Substitutions in a minibinder against phosphopantetheine adenylyltransferase

The target is phosphopantetheine adenylyltransferase from Psychromonas ingrahamii.

Target sequence: MKTVVFPGSFDPVTLGHIDLITRASKLAERVVIAVAVNTSKRTLFNLNERCDLLSEATAHLSGIEVIPFSGLLADFAKEHNAQALIRGIRGTTDADYELQLAQVNKALNSELETILLPANAATGFISSTVVKEVFKHNGDIDPFAPPCVKQALLIKHSENS

Starting binder sequence: GEAEVERILQRFFARLGGDSERARRMRRFFSRAAFDLYRNGGADDVQRAIERFQESLPLTAEEEEALAESLAEIAALHAQ

Co-folded model of the target and the binder:
């Protein structure tokens, strides 16, 4: 497959995301990591920080591009000549939501497929919220997040003291 | 109960207007989300699903407000 899109907010990127991006890079020549511009929602990291962390966390992979998006994901995918969206699923509840979203995106862009990747058991429960919550309570985030994210959280914490 | 969830949903769906494909997709998606919230809680998972839906098919500001009211009512029913 030539180009796929992996969308998300990535606030911050987690090892769950890295697992899926790595697997997507083996299925496609070009993986566009589409970073949502989350203007109506408060994020811990601003857009540039989220993009920089993604670039650093995926530097060991070839064919990765980190690109912000706003508006419709189906239009973004068309703009970038993407053949598919990559989405992770953790269970049957996720699957129903993702199937409905795939139908909506297909209606908006008839050339766009959706590929659902089952999350690996070791990383499937990891969310940005889990990473932030564990860090807030002084827990060890090494099992959940790339080293660059840990450094960024430490810097962010020291700036707020 | 679930009858109350259905009534809350019908109020929200009335604001969507007619029988367009957009309205049918929204009804299907938000029915599932509402009952997941009522039965299981998991407000964060439901909120993430809604955010993903809006990336595909954005809500108007009026629809967002109505949905937020409906979900708050349903979360209160779950907490009982």
């Amino acid at each position: 497959m030539k180009t796929v899109v992996f969308p998300g907010s990535f606030d911050p990127v987690t090892l769950g995301h890295i697992d899926l991006i790595t697997r997507a890079s083996k299925l496609a020549e070009r993986v566009v990591i589409a970073v949502a511009v989350n203007t109506s929602k408060r994020t811990l990291f601003n857009l540039n920080e989220r993009c920089d962390l993604l670039s650093e966390a995926t530097a060991h992979l070839s064919g990765i591009e980190v690109i912000p998006f706003s508006g419709l994901l189906a239009d973004f995918a068309k703009e970038h000549n993407a053949q598919a969206l990559i989405r992770g699923i953790r269970g049957t509840t996720d699957a129903d939501y993702e199937l409905q979203l795939a139908q909506v995106n297909k209606a908006l862009n008839s050339e766009l497929e959706t590929i659902l990747l089952p999350a690996n058991a070791a990383t499937g429960f990891i969310s940005s919220t889990v990473v932030k919550e564990v860090f807030k309570h002084n827990g060890d985030i090494d099992p959940f997040a790339p080293p660059c994210v840990k450094q960024a959280l430490l810097i962010k914490h020291s700036e707020n003291s | 109960g679930e009858a109350e969830v259905e009534r809350i949903l019908q109020r929200f769906f009335a604001r969507l207007g007619g029988d367009s494909e957009r309205a049918r997709r929204m009804r299907r998606f938000f029915s599932r989300a509402a009952f997941d919230l009522y039965r299981n809680g998991g407000a964060d998972d439901v909120q993430r699903a809604i955010e993903r839906f809006q990336e595909s098919l954005p809500l108007t500001a009026e629809e967002e407000e109505a949905l937020a009211e409906s979900l708050a009512e349903i979360a209160a029913l779950h907490a009982q």

All structures and binding outcomes here are computational predictions, and none has been measured.

1. Q: With the starting binder as the template, what does Arg52Phe do in helix 3?

A: Predicted affinity decreases sharply. The binder's Arg52 forms a salt bridge with target Glu98, although it also lies near the like-charged Arg87. With phenylalanine, the binder cannot be placed reliably. A rigid, uncharged ring may fit poorly among these charged side chains. The template is unchanged.

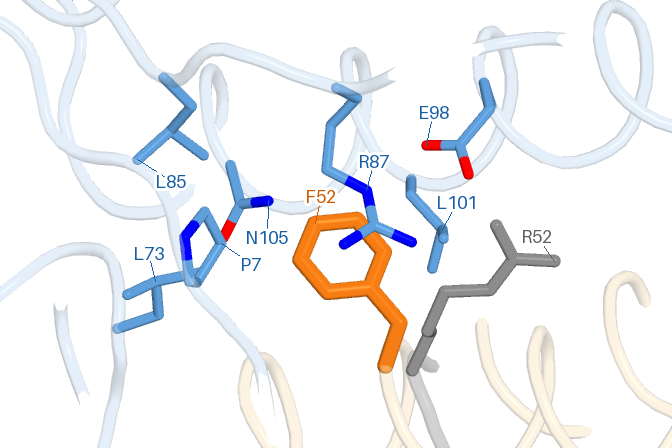
Arg52Phe near target Arg87, Glu98 and Leu101, with the old side chain gray, the new one orange and target residues blue. Dashes in these pictures mark polar contacts in a single prediction; the discussion ignores those that don't recur across predictions.

2. Q: How does Leu57Trp, in the loop after helix 3, affect the complex?

A: It is predicted to stabilize it. Leu57 only grazes target Leu72 and Val104, whereas tryptophan packs against both and reaches Leu108. The larger ring probably covers a hydrophobic patch that leucine cannot span. Nearby, binder Ser56 gains a backbone hydrogen bond with target Leu73, and binder Pro58 settles against target Gly71. This design becomes the template.

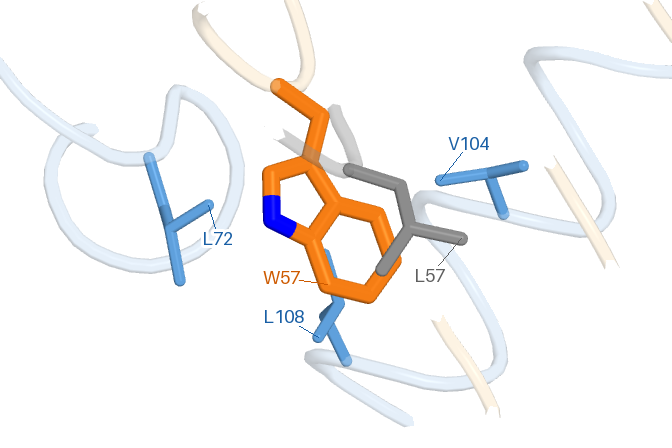
Leu57Trp with target Leu72, Val104 and Leu108.

3. Q: What follows from Pro58Ser in the same loop?

A: Predicted binding is weaker. Proline rests on target Gly71, which serine scarcely reaches. The binder's Phe53, Ser56 and Trp57 also lose their respective contacts with target Leu101, Leu73 and Leu72. New contacts from binder Arg22, Met26 and Asp44 apparently do not compensate. Proline's rigidity may hold this stretch in position, and it stays.

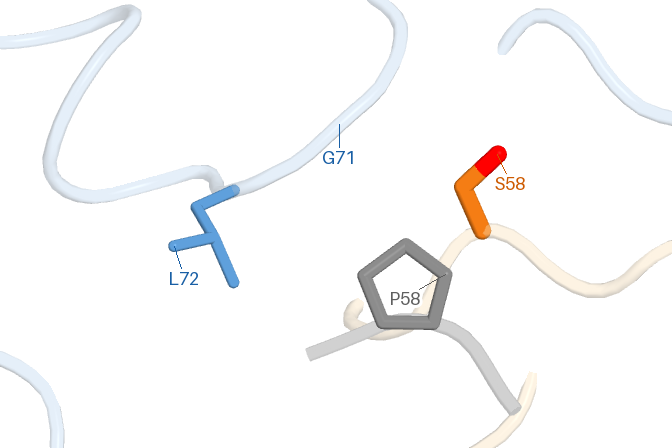
Pro58Ser beside target Gly71 and Leu72.

4. Q: What is the effect of Arg52Gly in helix 3?

A: It is expected to help. In the template, Arg52 pairs with target Glu98 and hydrogen-bonds to the backbone of Gly88. Glycine gives up both interactions and only brushes target Arg87 and Leu101. Elsewhere, binder Asp45 gains a salt bridge with target Arg90, binder Arg28 packs against Gln100, and binder Pro58 meets Leu72.

Since the Glu98 salt bridge is dispensable, its loss alone cannot explain the phenylalanine result. Crowding would fit both designs, with removal of the side chain letting the binder seat better. Gly52 joins Trp57 in the template.

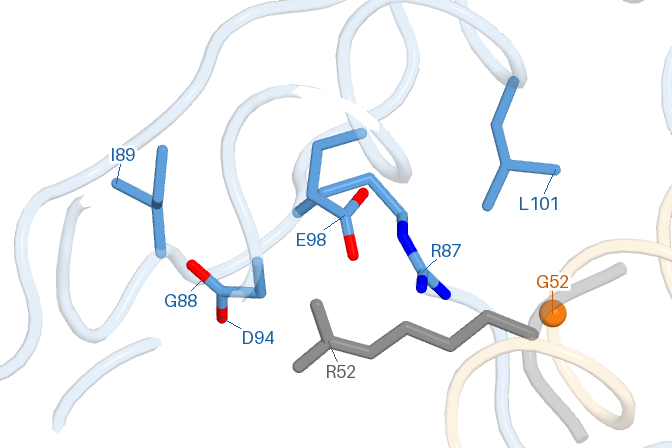
Arg52Gly near target Arg87, Gly88, Glu98 and Leu101.

5. Q: How does the design fare with Phe53Pro, one position along helix 3?

A: There is a large predicted loss. Phe53 packs against target Leu101, while the proline variant has no dependable bound arrangement. Proline removes the aromatic surface and lacks the backbone NH used in helical hydrogen bonding, so lost packing and a distorted helix are both plausible causes. Phe53 is kept.

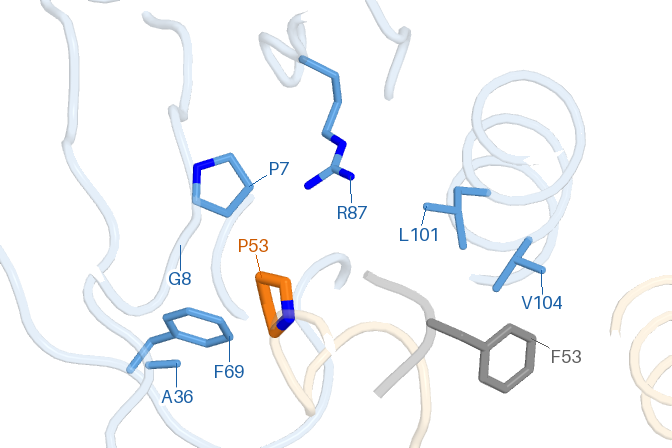
Phe53Pro, with the variant laid onto the earlier design's pose, near target Arg87, Leu101 and Val104.

6. Q: What happens with Phe29Leu in helix 2?

A: It is expected to hurt badly. Phe29 lies against target Tyr97, Gln100 and Leu101, and a backbone hydrogen bond also links it to Gln100. With leucine, the binder's position becomes uncertain. Hydrophobicity alone seems insufficient here, perhaps because the site needs a broad, flat ring. The template keeps Phe29.

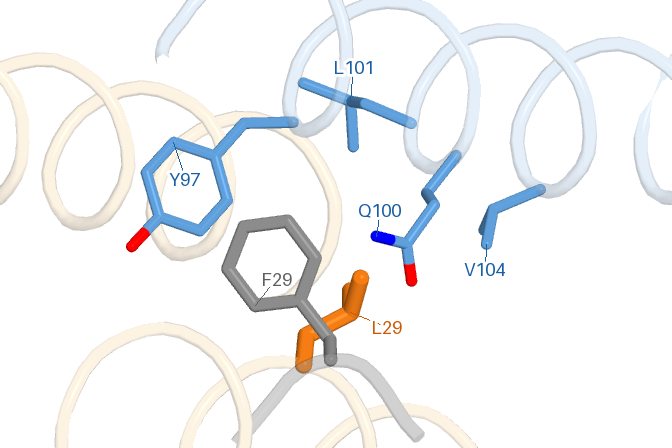
Phe29Leu among target Tyr97, Gln100, Leu101 and Val104.

7. Q: And what about Phe29His at that position?

A: Predicted binding is again far weaker, and no convincing complex emerges. Histidine is aromatic, but it is smaller and more polar than phenylalanine, probably a poor match for target Tyr97 and Leu101. Together with leucine, it suggests that both size and nonpolar character matter. The substitution is dropped.

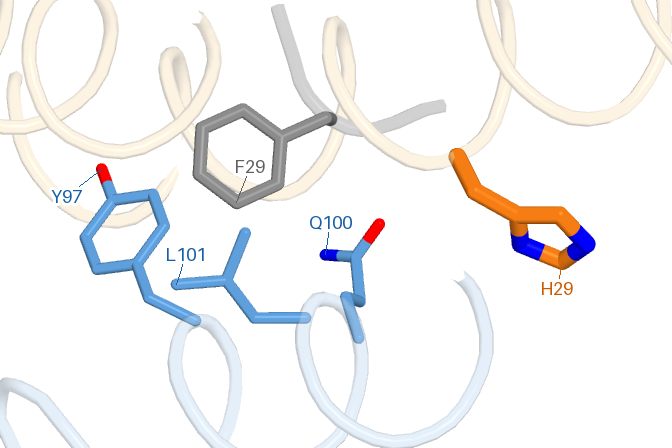
Phe29His, with the variant laid onto the earlier design's pose, beside target Tyr97, Gln100 and Leu101.

8. Q: How does Phe29Val compare with the template?

A: Predicted affinity decreases steeply, with no trustworthy placement of the binder. Valine is likely too short to reproduce the ring's packing across target Tyr97, Gln100 and Leu101. All three replacements are consistent with a need for a large, nonpolar aromatic side chain, so Phe29 remains.

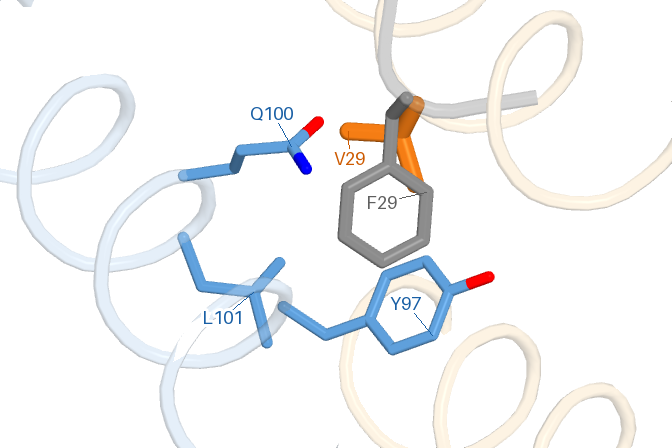
Phe29Val with target Tyr97, Gln100 and Leu101.

9. Q: What does Ser56Asp do at the end of helix 3?

A: It is predicted to destabilize the complex severely. Ser56 hydrogen-bonds to target Asn105, and its backbone bonds to that of Leu73. The aspartate variant yields no clear binding mode. A larger, charged group may be hard to accommodate in this close, partly hydrophobic space. Serine is retained.

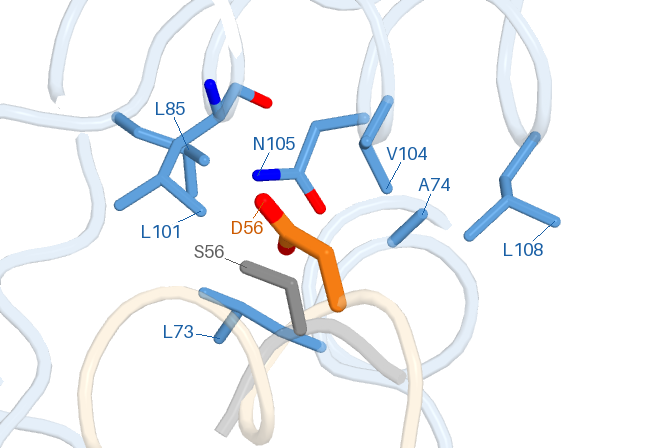
Ser56Asp, with the variant laid onto the earlier design's pose, near target Leu73, Val104 and Asn105.

10. Q: What comes of Ala33Val in helix 2?

A: The result is a predicted gain. Both alanine and valine pack against target Tyr97, so the contacts show no new partner to explain it. Valine's extra methyl groups may simply fit the tyrosine ring more snugly. The template now carries Val33, Gly52 and Trp57.

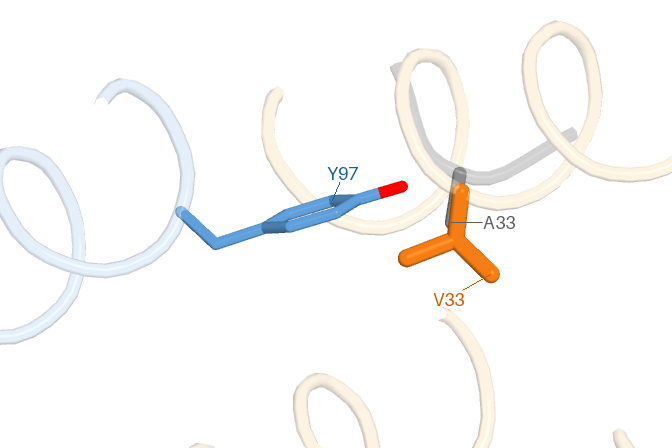
Ala33Val against target Tyr97.

11. Q: How does Arg25Leu, earlier in helix 2, change things?

A: Predicted affinity decreases. Arg25 packs against target Gln103 and Val104, while leucine keeps only the Val104 contact. Arginine's long side chain seems useful for its reach, offering a hydrocarbon stem to the valine and extending to the polar glutamine. Arg25 stays.

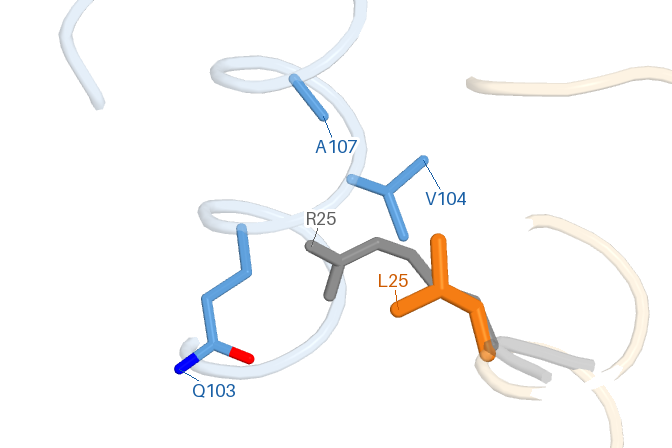
Arg25Leu near target Gln103, Val104 and Ala107.

12. Q: What is the outcome of Ser56Phe in helix 3?

A: Predicted binding is much weaker. Phenylalanine cannot supply serine's side-chain hydrogen bonding beside target Asn105, and the modelled complex becomes unreliable. Both a charged and a hydrophobic replacement fare poorly, which suggests a tight site suited to a small, neutral hydroxyl. The template is unchanged.

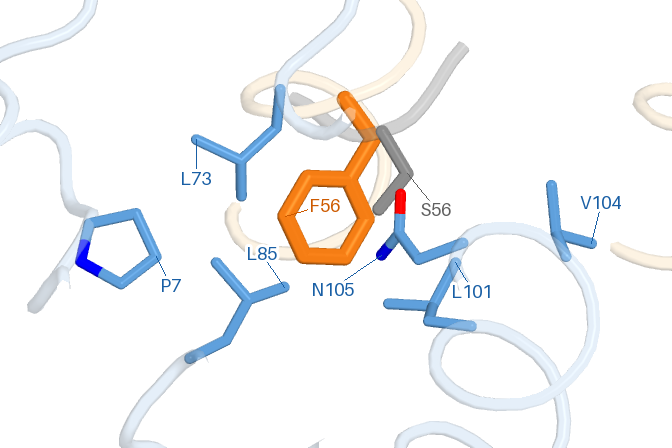
Ser56Phe among target Leu73, Leu101, Val104 and Asn105.

13. Q: What does Arg28Phe do in helix 2?

A: It brings a large predicted loss. Arg28 packs against target Gln100, but phenylalanine finds no consistent partner, and binder Arg25 loses its contact with target Gln103. A flexible, polar side chain may suit these glutamines better than a rigid ring, though the lost contacts do not fully explain so large an effect. Arg28 is kept.

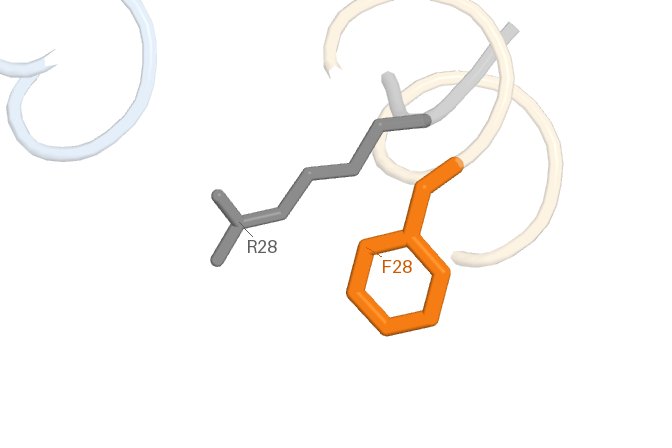
Arg28Phe, with the old binder laid onto the new pose and no target residue close enough to be drawn.

14. Q: How does Arg32Asn, one helical turn further on, affect the design?

A: It is expected to hurt. Arg32 packs against target Asp96 and Tyr97 and forms a salt bridge with Asp96. Asparagine instead makes a hydrogen bond to Asp96 and a backbone hydrogen bond with Tyr97. These apparently cannot replace the charge pairing and packing of the longer side chain, so arginine remains.

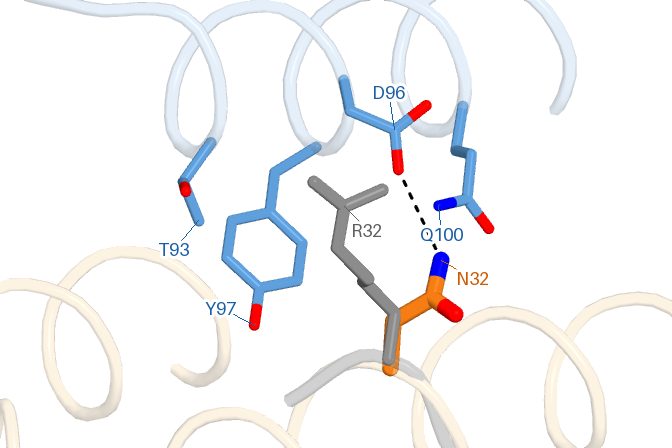
Arg32Asn near target Asp96, Tyr97 and Gln100.

15. Q: What follows from Ala49Ser in helix 3?

A: Predicted affinity decreases greatly. Ala49 packs against target Tyr97, and with serine the binder has no well-defined place on the target. Burying a hydroxyl without a hydrogen-bond partner may be costly, and serine also favors helices less than alanine does. The substitution is not carried forward.

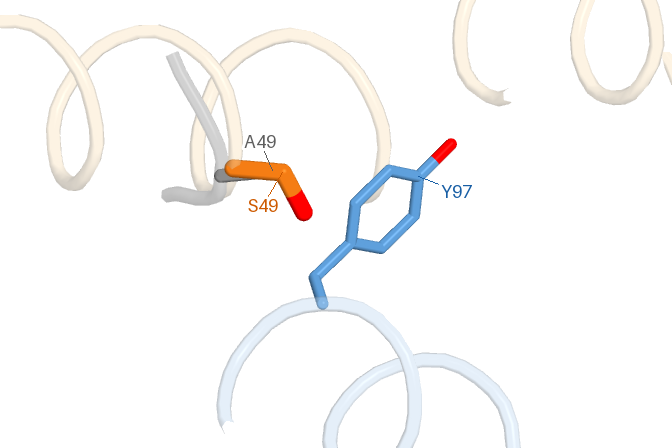
Ala49Ser beside target Tyr97.

The best design combines Leu57Trp, Arg52Gly and Ala33Val. Its predicted binding is far stronger than that of the starting binder, and its interface is modelled with confidence.

Final binder sequence: GEAEVERILQRFFARLGGDSERARRMRRFFSRVAFDLYRNGGADDVQRAIEGFQESWPLTAEEEEALAESLAEIAALHAQ

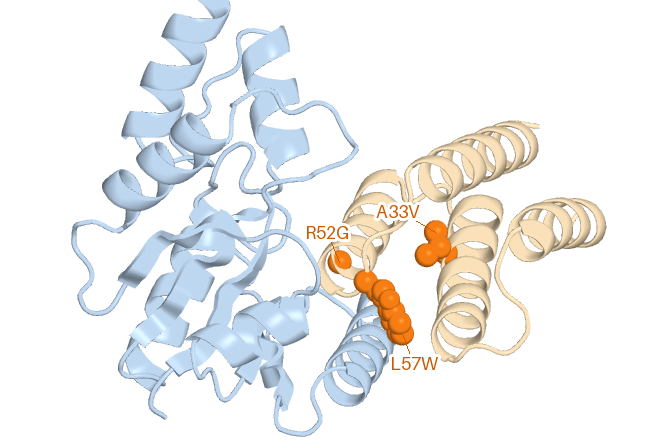
The whole final complex, with the target pale blue, the binder pale orange and side chains that differ from the start shown as orange spheres.

The predictions favor a binder that packs closely along the target helix carrying Tyr97, Gln100, Leu101 and Val104. On the binder, this means phenylalanines at 29 and 53, with the compact, nonpolar Val33 and Ala49 against target Tyr97. In the loop, they favor a large tryptophan at 57 to span target Leu72, Val104 and Leu108, followed by proline at 58. Small residues do best at two positions in helix 3: glycine at 52, and serine at 56 for its hydrogen bond to target Asn105.

Around this core, the predictions favor arginines at binder positions 25, 28 and 32, reaching target Gln103, Gln100 and Asp96 respectively. The final model also pairs binder Asp44 and Asp45 with target Arg90, and binder Arg48 with target Asp94 and Glu98, although those binder positions are untested. The changes to avoid, on these predictions, are bulk at 52 or 56, negative charge at 56, a smaller or more polar residue at 29, a hydroxyl at 49, proline at 53, loss of proline at 58, and replacing the contacting arginines of helix 2 with shorter or hydrophobic side chains.